# Mutating a minibinder against a bacterial endoflagellar protein

The target is a bacterial endoflagellar protein, or possibly one domain of it. The site combines strands and loops, and an 89-residue minibinder meets it with its second and third helices.

Target sequence: MIRLTRINRVPLVLNADLIEHVEVTPDTVISLTTGQKFVVLETPEEVIERVIEYRRAINERAGGPAAGASDRGEKKGVDSV

Starting binder sequence: SLVRRMKRRVREMAERVIALIPDEDTVESVRALLRRVEAEDNPEHMRRRGVTILQLGEADAGGDRRRRRAVRRIGRRFRRRARRARRAQ

Predicted structure:
């Protein structure tokens, strides 16, 4: 998954493996293979960098995923004011 | 002027597309694009943002063929008018 920001400033997390193409019009438009489209604040270069880092992180972890990575132990009682 | 006419055309087209978009986040994205159209005096960027608005509307329709067809009709009118404006220059 990669983290992006929609043009209306709402956070967006999407599956980078589904990205079909990225257009500049002059806004960054991401098209998924599903037919969905998103306009994001990130530049195409930033999107590409995040996809590359995502794939590198997956390849490095393929042989030995961290224990409990999908649901890290919760630490209740964190209270920031 | 050409800038004012393009802004009006994009705004009118976008309002018709918004009526066909059920997803609120997509509507907010279209409105954000409209703000950029209003803030800039570049007719080519206005045209391209108009195309992006149409693409968002068509994509959000998903499998709803009636909604997709309606967005495509709006798009054909918008593109036709943009071509006429370029020829008049």
């Amino acid at each position: 998954m990669i983290r992006l920001t929609r043009i209306n400033r709402v956070p967006l997390v999407l599956n980078a493996d589904l990205i079909e193409h990225v257009e500049v019009t002059p806004d960054t438009v991401i098209s998924l293979t599903t037919g969905q489209k998103f306009v994001v604040l990130e530049t195409p270069e930033e999107v590409i960098e995040r996809v590359i880092e995502y794939r590198r992180a997956i390849n490095e972890r393929a042989g030995g995923p961290a224990a409990g990575a999908s649901d890290r132990g919760e630490k209740k009682g964190v209270d920031s004011v | 002027s050409l800038v004012r006419r393009m802004k009006r055309r994009v705004r009118e087209m976008a309002e018709r597309v918004i009526a066909l978009i059920p997803d609120e986040d997509t509507v907010e994205s279209v409105r954000a694009l409209l703000r950029r159209v209003e803030a800039e005096d570049n007719p080519e960027h206005m045209r391209r943002r108009g195309v992006t608005i149409l693409q968002l509307g068509e994509a959000d329709a998903g499998g709803d063929r009636r909604r997709r067809r309606a967005v495509r009709r709006i798009g054909r009118r918008f593109r036709r008018r943009a071509r006429r404006a370029r020829r008049a220059q």

At the outset, binder helix 2 lies against target I7, N8, D27 and V39, while helix 3 runs past target T25, P26, D27, K37 and V39. All structures and binding effects here are computational predictions, with no experimental measurements behind them. Every mutation is in the binder, and each mutant is built on and compared with the baseline, the best design so far.

## A32V

What happens when the alanine at position 32 of helix 2 becomes valine?

Result: A32V is predicted to improve binding and becomes the baseline. The alanine touches target I7 and N8, while the valine rests on I7, a hydrophobic partner that plausibly suits its larger side chain. Nearby, binder D23 gains a salt bridge to target R6, and binder D25 and T26 gain hydrogen bonds to target N8 and R6, respectively.

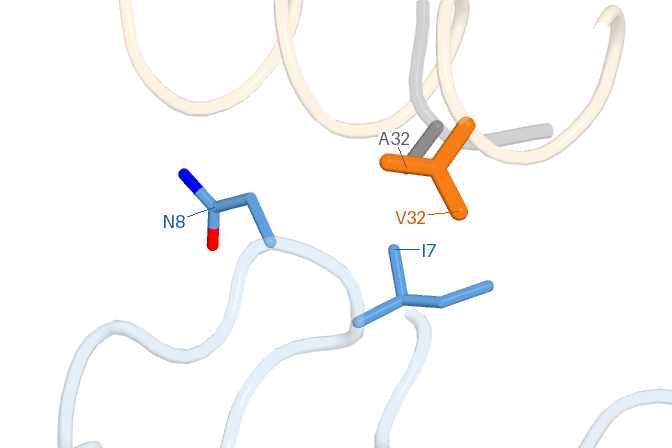
A32V beside target I7 and N8, with the old side chain gray, the new one orange and target residues blue. Only one of the repeated predictions is pictured each time, with dashes for its possible hydrogen bonds; only those that persist from model to model count as bonds in the text.

## R36S/Q55Y/L56I

How does the binder respond to serine at 36, tyrosine at 55 and isoleucine at 56?

Result: This mutant is predicted to impair binding greatly, and no reliable complex emerges. In the baseline, R36 lies against target I7 and forms a salt bridge with D27, which serine cannot do. Binder Q55 touches target K37, and L56 covers K37 and V39. Any of the mutations could be responsible.

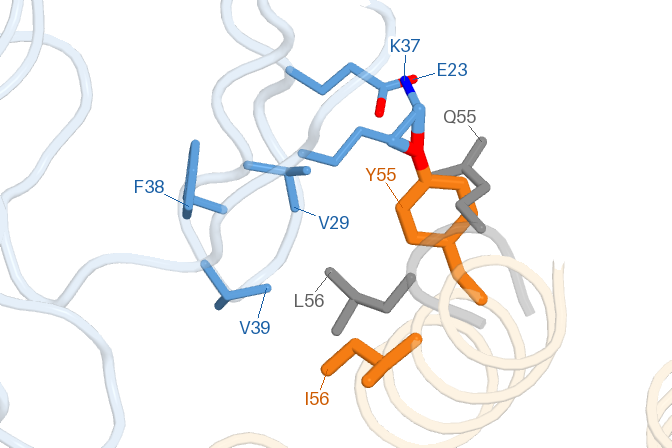
Q55Y and L56I near target K37, F38 and V39.

## L33F/H45E/L56F

What if both interface leucines become phenylalanine and H45 becomes glutamate?

Result: A large impairment of binding is predicted, with the binder's placement uncertain. L33 normally sits against target I7, D27 and V39, and H45 against P26. The rings may be too bulky for the leucine sites, and the glutamate may bring negative charge too near target D27.

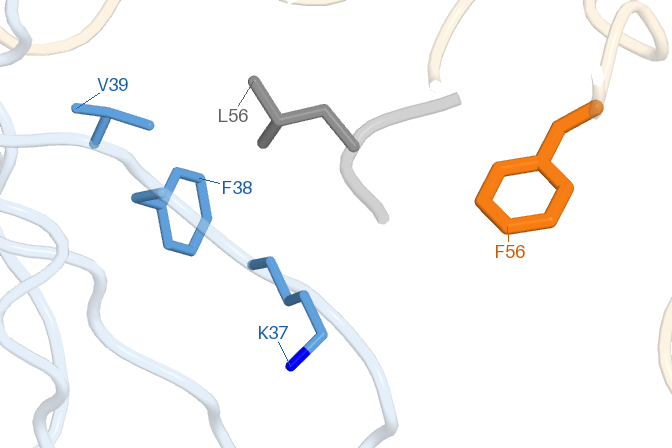
L56F overlaid on the baseline pose, with target K37, F38 and V39.

## D25F/L33F/R36H

What follows from placing ring side chains at 25, 33 and 36 along helix 2?

Result: The combination is predicted to impair binding severely and yields no dependable pose. The original D25 pairs with target R6, hydrogen-bonds to N8 and touches V10. Phenylalanine cannot supply those polar interactions, and a shorter, mostly neutral histidine is unlikely to replace R36's bridge to target D27. L33F may add to the damage.

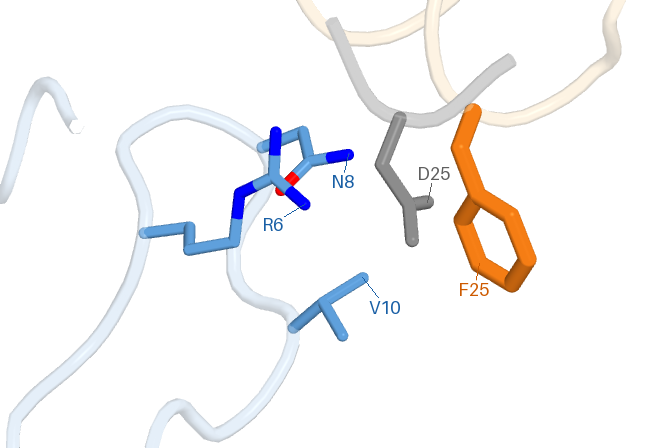
D25F with target R6, N8 and V10.

## D25N/R48Q/Q55G

What is the effect of neutral amides at 25 and 48, with glycine at 55?

Result: Together they are predicted to improve binding, and all are carried into the baseline. N25 keeps the hydrogen bond to target N8 and lies against R6 without the former salt bridge. Q48 touches target T25 as the arginine does, while G55 gives up most of the contact with K37. Binder D23 and T26 also lose their links to target R6. These losses do not explain the gain, but they suggest that charge pairing with R6 is dispensable.

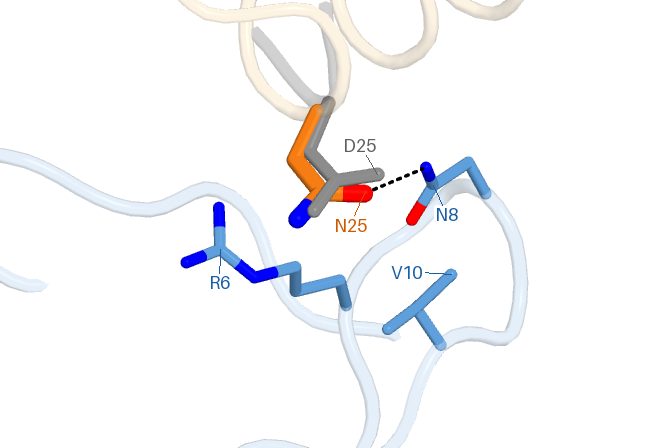
D25N with target R6, N8 and V10.

## E28D/H45N/R49L

How does a shorter acid at 28 fare alongside asparagine at 45 and leucine at 49?

Result: The mutant is predicted to impair binding sharply, leaving no trustworthy model of the complex. In the baseline, E28 hydrogen-bonds to target N8, H45 and R49 both touch target P26, and R49 bridges to D27. Leucine cannot pair with that aspartate, a plausible but unisolated cause.

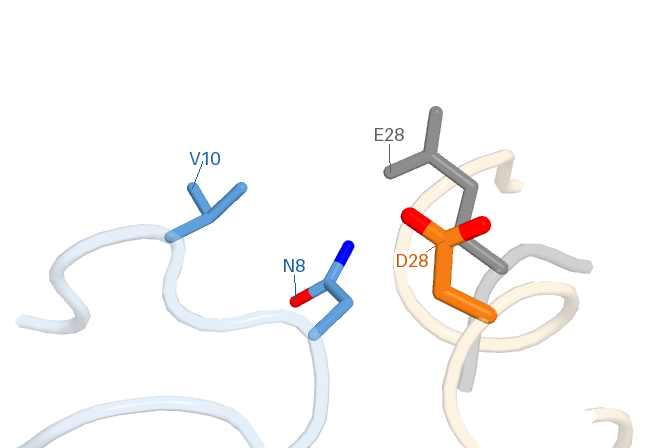
E28D overlaid on the baseline pose, with target N8 and V10.

## V32W/L33F/G55D

What do neighboring aromatics at 32 and 33 do, combined with aspartate at 55?

Result: They are predicted to impair binding greatly, and the binder finds no convincing position. V32 and L33 share target I7 in the baseline, so two large rings may crowd it. Aspartate could in principle pair with target K37, which G55 only grazes, but no such benefit can be established.

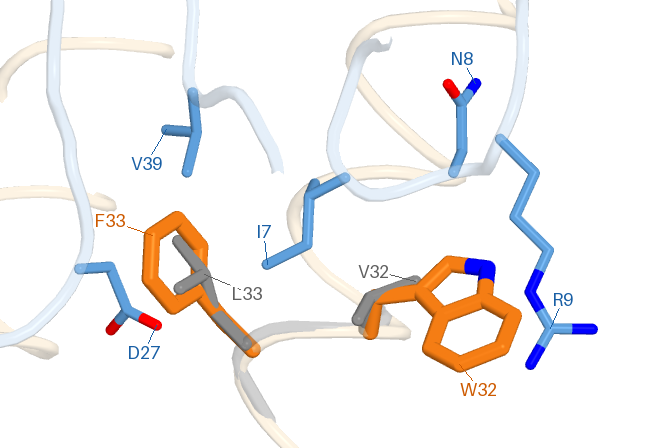
V32W and L33F with target I7, N8, D27 and V39.

## E28D

What does shortening the acid at 28 do by itself?

Result: E28D is predicted to leave binding about the same, so the baseline stays. Aspartate still touches target N8 but lacks the glutamate's hydrogen bond, suggesting that this bond matters little. The earlier E28D/H45N/R49L outcome therefore probably stems from position 45 or 49.

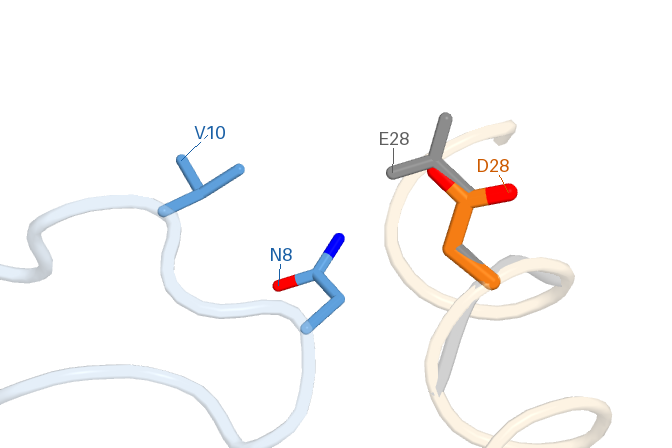
E28D with target N8 and V10.

## E28Y/Q48N/R49A

What comes of tyrosine at 28 with smaller side chains at 48 and 49?

Result: The prediction is strongly impaired binding, without a reliable arrangement. The mutations replace E28 at target N8, shorten Q48 at target T25 and remove the R49 side chain that spans target P26 and D27. Losing that salt bridge is again a candidate explanation.

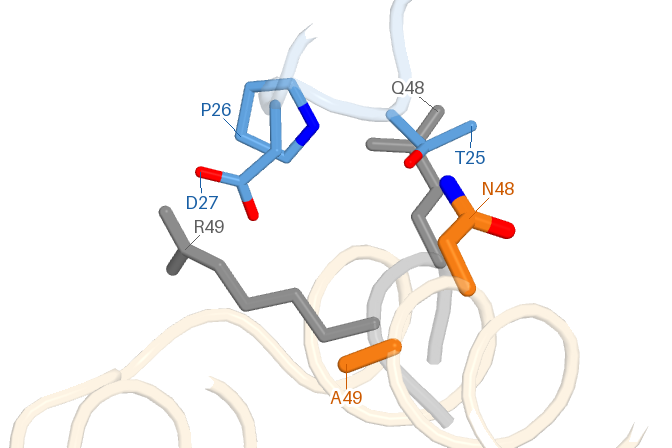
Q48N and R49A with target T25, P26 and D27.

## E28K/R49K/L56F

How do lysines at 28 and 49 behave together with phenylalanine at 56?

Result: This set is predicted to impair binding severely, and its pose is unresolved. Lysine keeps the positive charge of R49, so charge there is not enough to protect this mutant. The reversed charge facing target N8, the ring replacing L56 at target V39, or the loss of arginine's shape could each contribute.

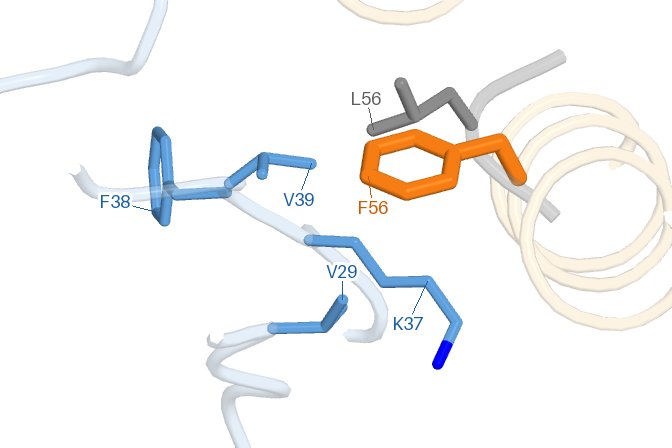
L56F with target V29, K37, F38 and V39.

## L33A/Q48D/L56K

What if the leucines become alanine and lysine, and Q48 becomes aspartate?

Result: Binding is predicted to be greatly impaired, with no credible docking. Alanine offers little to cover target I7 and V39, while lysine would put a positive charge beside target K37. Both plausibly disrupt the hydrophobic contact, and the acid replacing Q48 at target T25 may also play a part.

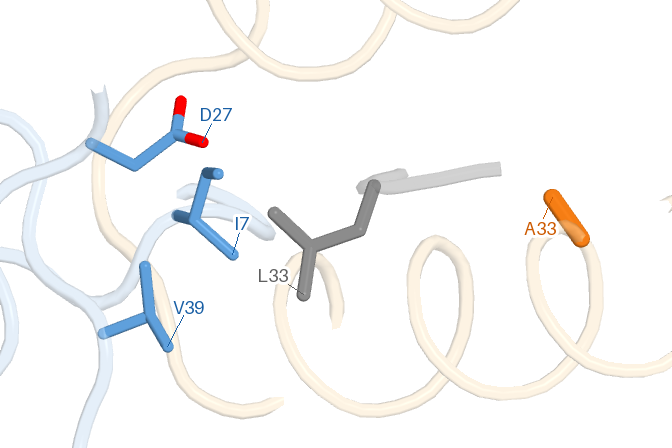
L33A overlaid on the baseline pose, with target I7, D27 and V39.

## T52Y

What happens when threonine 52 in helix 3 becomes tyrosine?

Result: T52Y is predicted to impair binding. Threonine hydrogen-bonds to target T25, whereas tyrosine bonds to that residue's backbone and spreads across target E23, T25, P26, D27 and V29. Binder Q48 shifts from target T25 to P26, and binder N25 picks up target V10. Broader contact is no advantage here, perhaps because the ring covers acidic groups that prefer water.

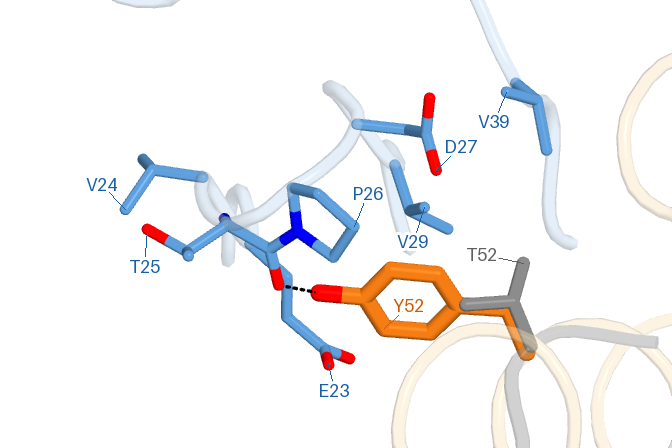
T52Y with target E23, T25, P26, D27 and V29.

## P22A/E28D/V51E

How does aspartate at 28 fare with alanine at loop position 22 and glutamate at 51 in helix 3?

Result: This mutant is predicted to improve binding and takes over as the baseline. D28 touches target N8 and, in this setting, keeps the hydrogen bond. Positions 22 and 51 make no consistent contact with the target before or after, so the contacts do not account for the gain.

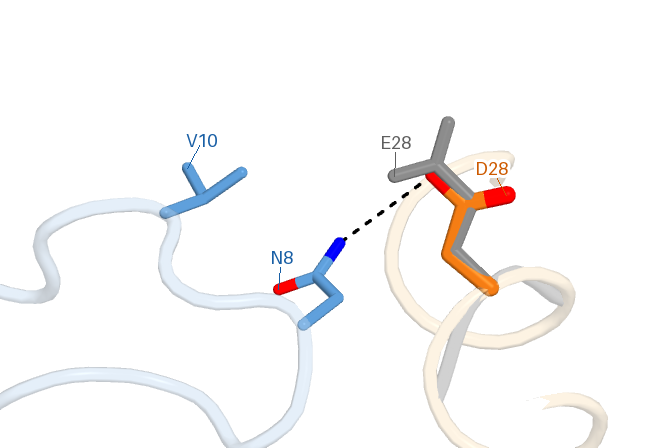
E28D with target N8 and V10.

## D28E

What does restoring glutamate at 28 do in this baseline?

Result: Binding is predicted to be essentially unchanged, and D28 is retained. Either acid touches and hydrogen-bonds to target N8. The preceding gain thus probably comes from P22A, V51E or both, perhaps through the binder's own structure.

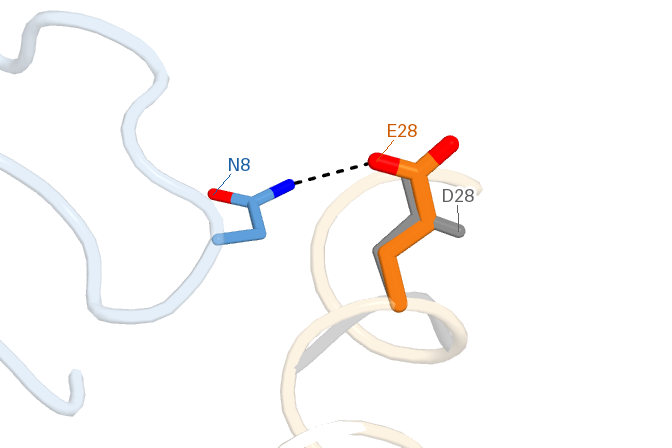
D28E with target N8.

## L33D

What is the effect of aspartate alone at position 33?

Result: L33D is predicted to impair binding drastically, and no dependable complex remains. It removes the leucine's hydrophobic contact with target I7 and V39 and would place an acid near target D27. As a single mutation, it shows directly how sensitive this position is in the predictions.

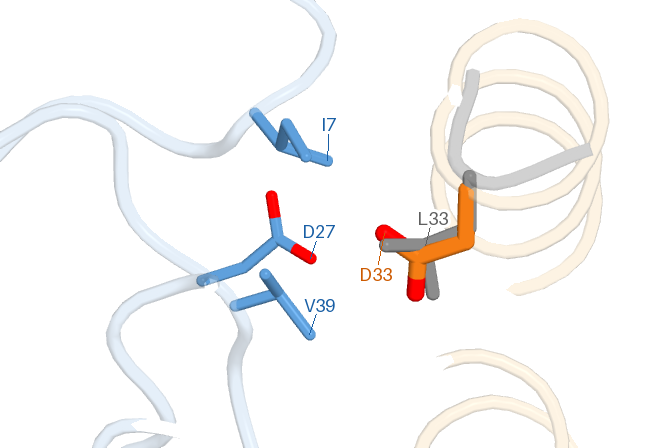
L33D overlaid on the baseline pose, with target I7, D27 and V39.

## L33E/R49K/L56V

What about glutamate at 33, with lysine at 49 and valine at 56?

Result: The trio is predicted to impair binding greatly. E33 puts negative charge close to target D27, V56 scarcely reaches target K37 and V39, and binder N25 loses target R6 and N8. K49 preserves both the contact with target P26 and the bridge to D27, so the leucine replacements are the likelier causes.

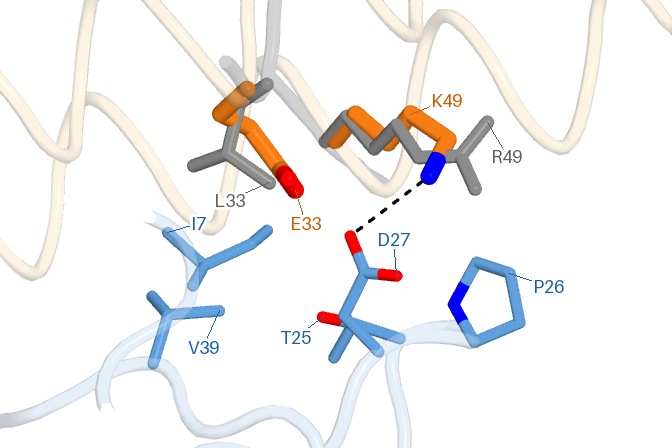
L33E and R49K with target I7, T25, P26, D27 and V39.

## Q48E/G55M/A59S

How does helix 3 respond to glutamate at 48, methionine at 55 and serine at 59?

Result: These mutations are predicted to impair binding. E48 still touches target T25, and M55 makes the contact with K37 that glycine largely lacks. S59 stays against target K37 and adds a hydrogen bond to its backbone, but loses alanine's contact with Q36. Binder D28 also loses its bond to target N8. The contacts point to no clear cause.

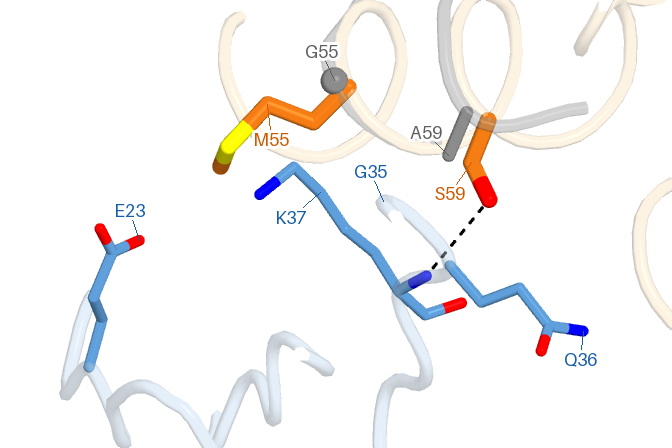
G55M and A59S with target G35, Q36 and K37.

## L56T

What does threonine alone do at position 56?

Result: L56T is predicted to impair binding severely, with no reliable pose. Shorter and more polar than leucine, threonine probably cannot cover target V39 and the hydrocarbon stem of K37. This agrees with the limited reach of valine at the same position.

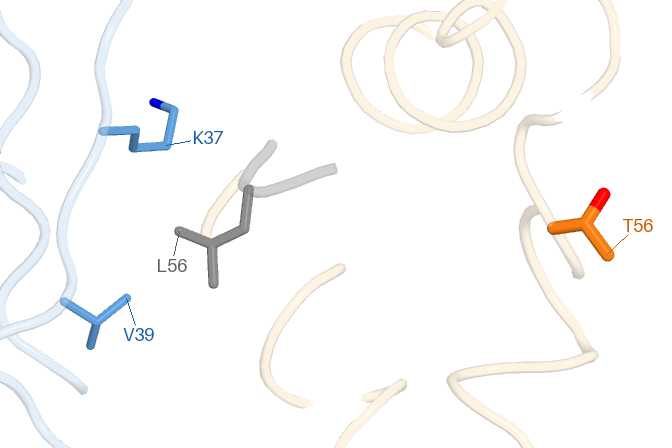
L56T overlaid on the baseline pose, with target K37 and V39.

## V32A/L33Y/R49Y

What follows from returning 32 to alanine and placing tyrosines at 33 and 49?

Result: A large impairment of binding is predicted, and the complex cannot be modelled with confidence. The mutant trims the valine at target I7, puts a bulky ring in place of L33 and removes the charge that pairs R49 with target D27. Their separate effects are unresolved.

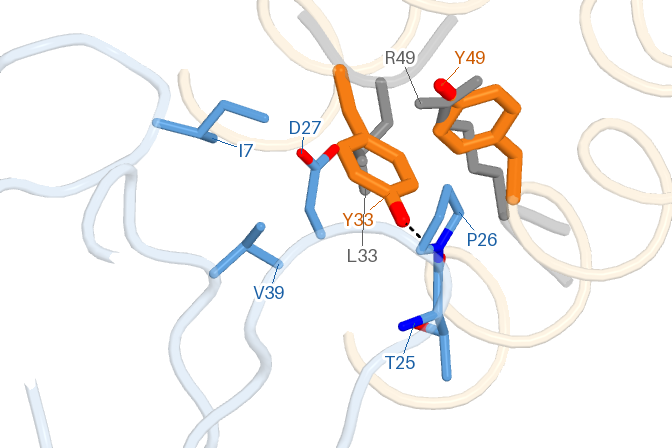
L33Y and R49Y with target I7, T25, P26, D27 and V39.

## What does this target want from a binder?

The best design comes from the P22A/E28D/V51E mutant and carries P22A/D25N/E28D/A32V/R48Q/V51E/Q55G relative to the start. It is predicted to improve binding greatly over the starting design, with a confidently modelled interface.

Final binder sequence: SLVRRMKRRVREMAERVIALIADENTVDSVRVLLRRVEAEDNPEHMRQRGETILGLGEADAGGDRRRRRAVRRIGRRFRRRARRARRAQ

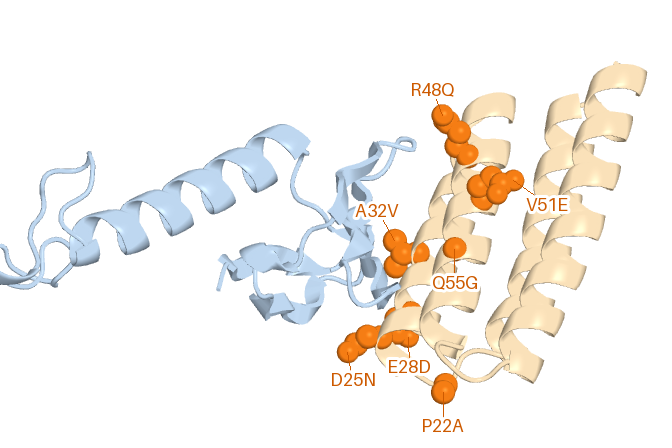
The final complex, with the target pale blue, the binder pale orange and side chains that differ from the start as orange spheres.

The predictions favor medium-sized aliphatic side chains over target I7 and V39: valine at binder position 32 and leucine at 33 and 56. Every mutant that replaces either leucine fares far worse, although only L33D and L56T isolate the effect.

Around that center, they favor keeping binder R36 and R49 paired with target D27 and H45 against target P26, though none of these is varied alone. Binder T52 supplies a compact hydrogen-bonding partner for target T25, with Q48 alongside. Target N8 is served by binder N25 and either acid at 28, while the small G55 and A59 suffice near target K37.

The predictions argue against an acid at 33, a short polar residue at 56 and tyrosine at 52. Less directly, they also discourage aromatic rings at the leucine positions and the removal of positive charge around target D27.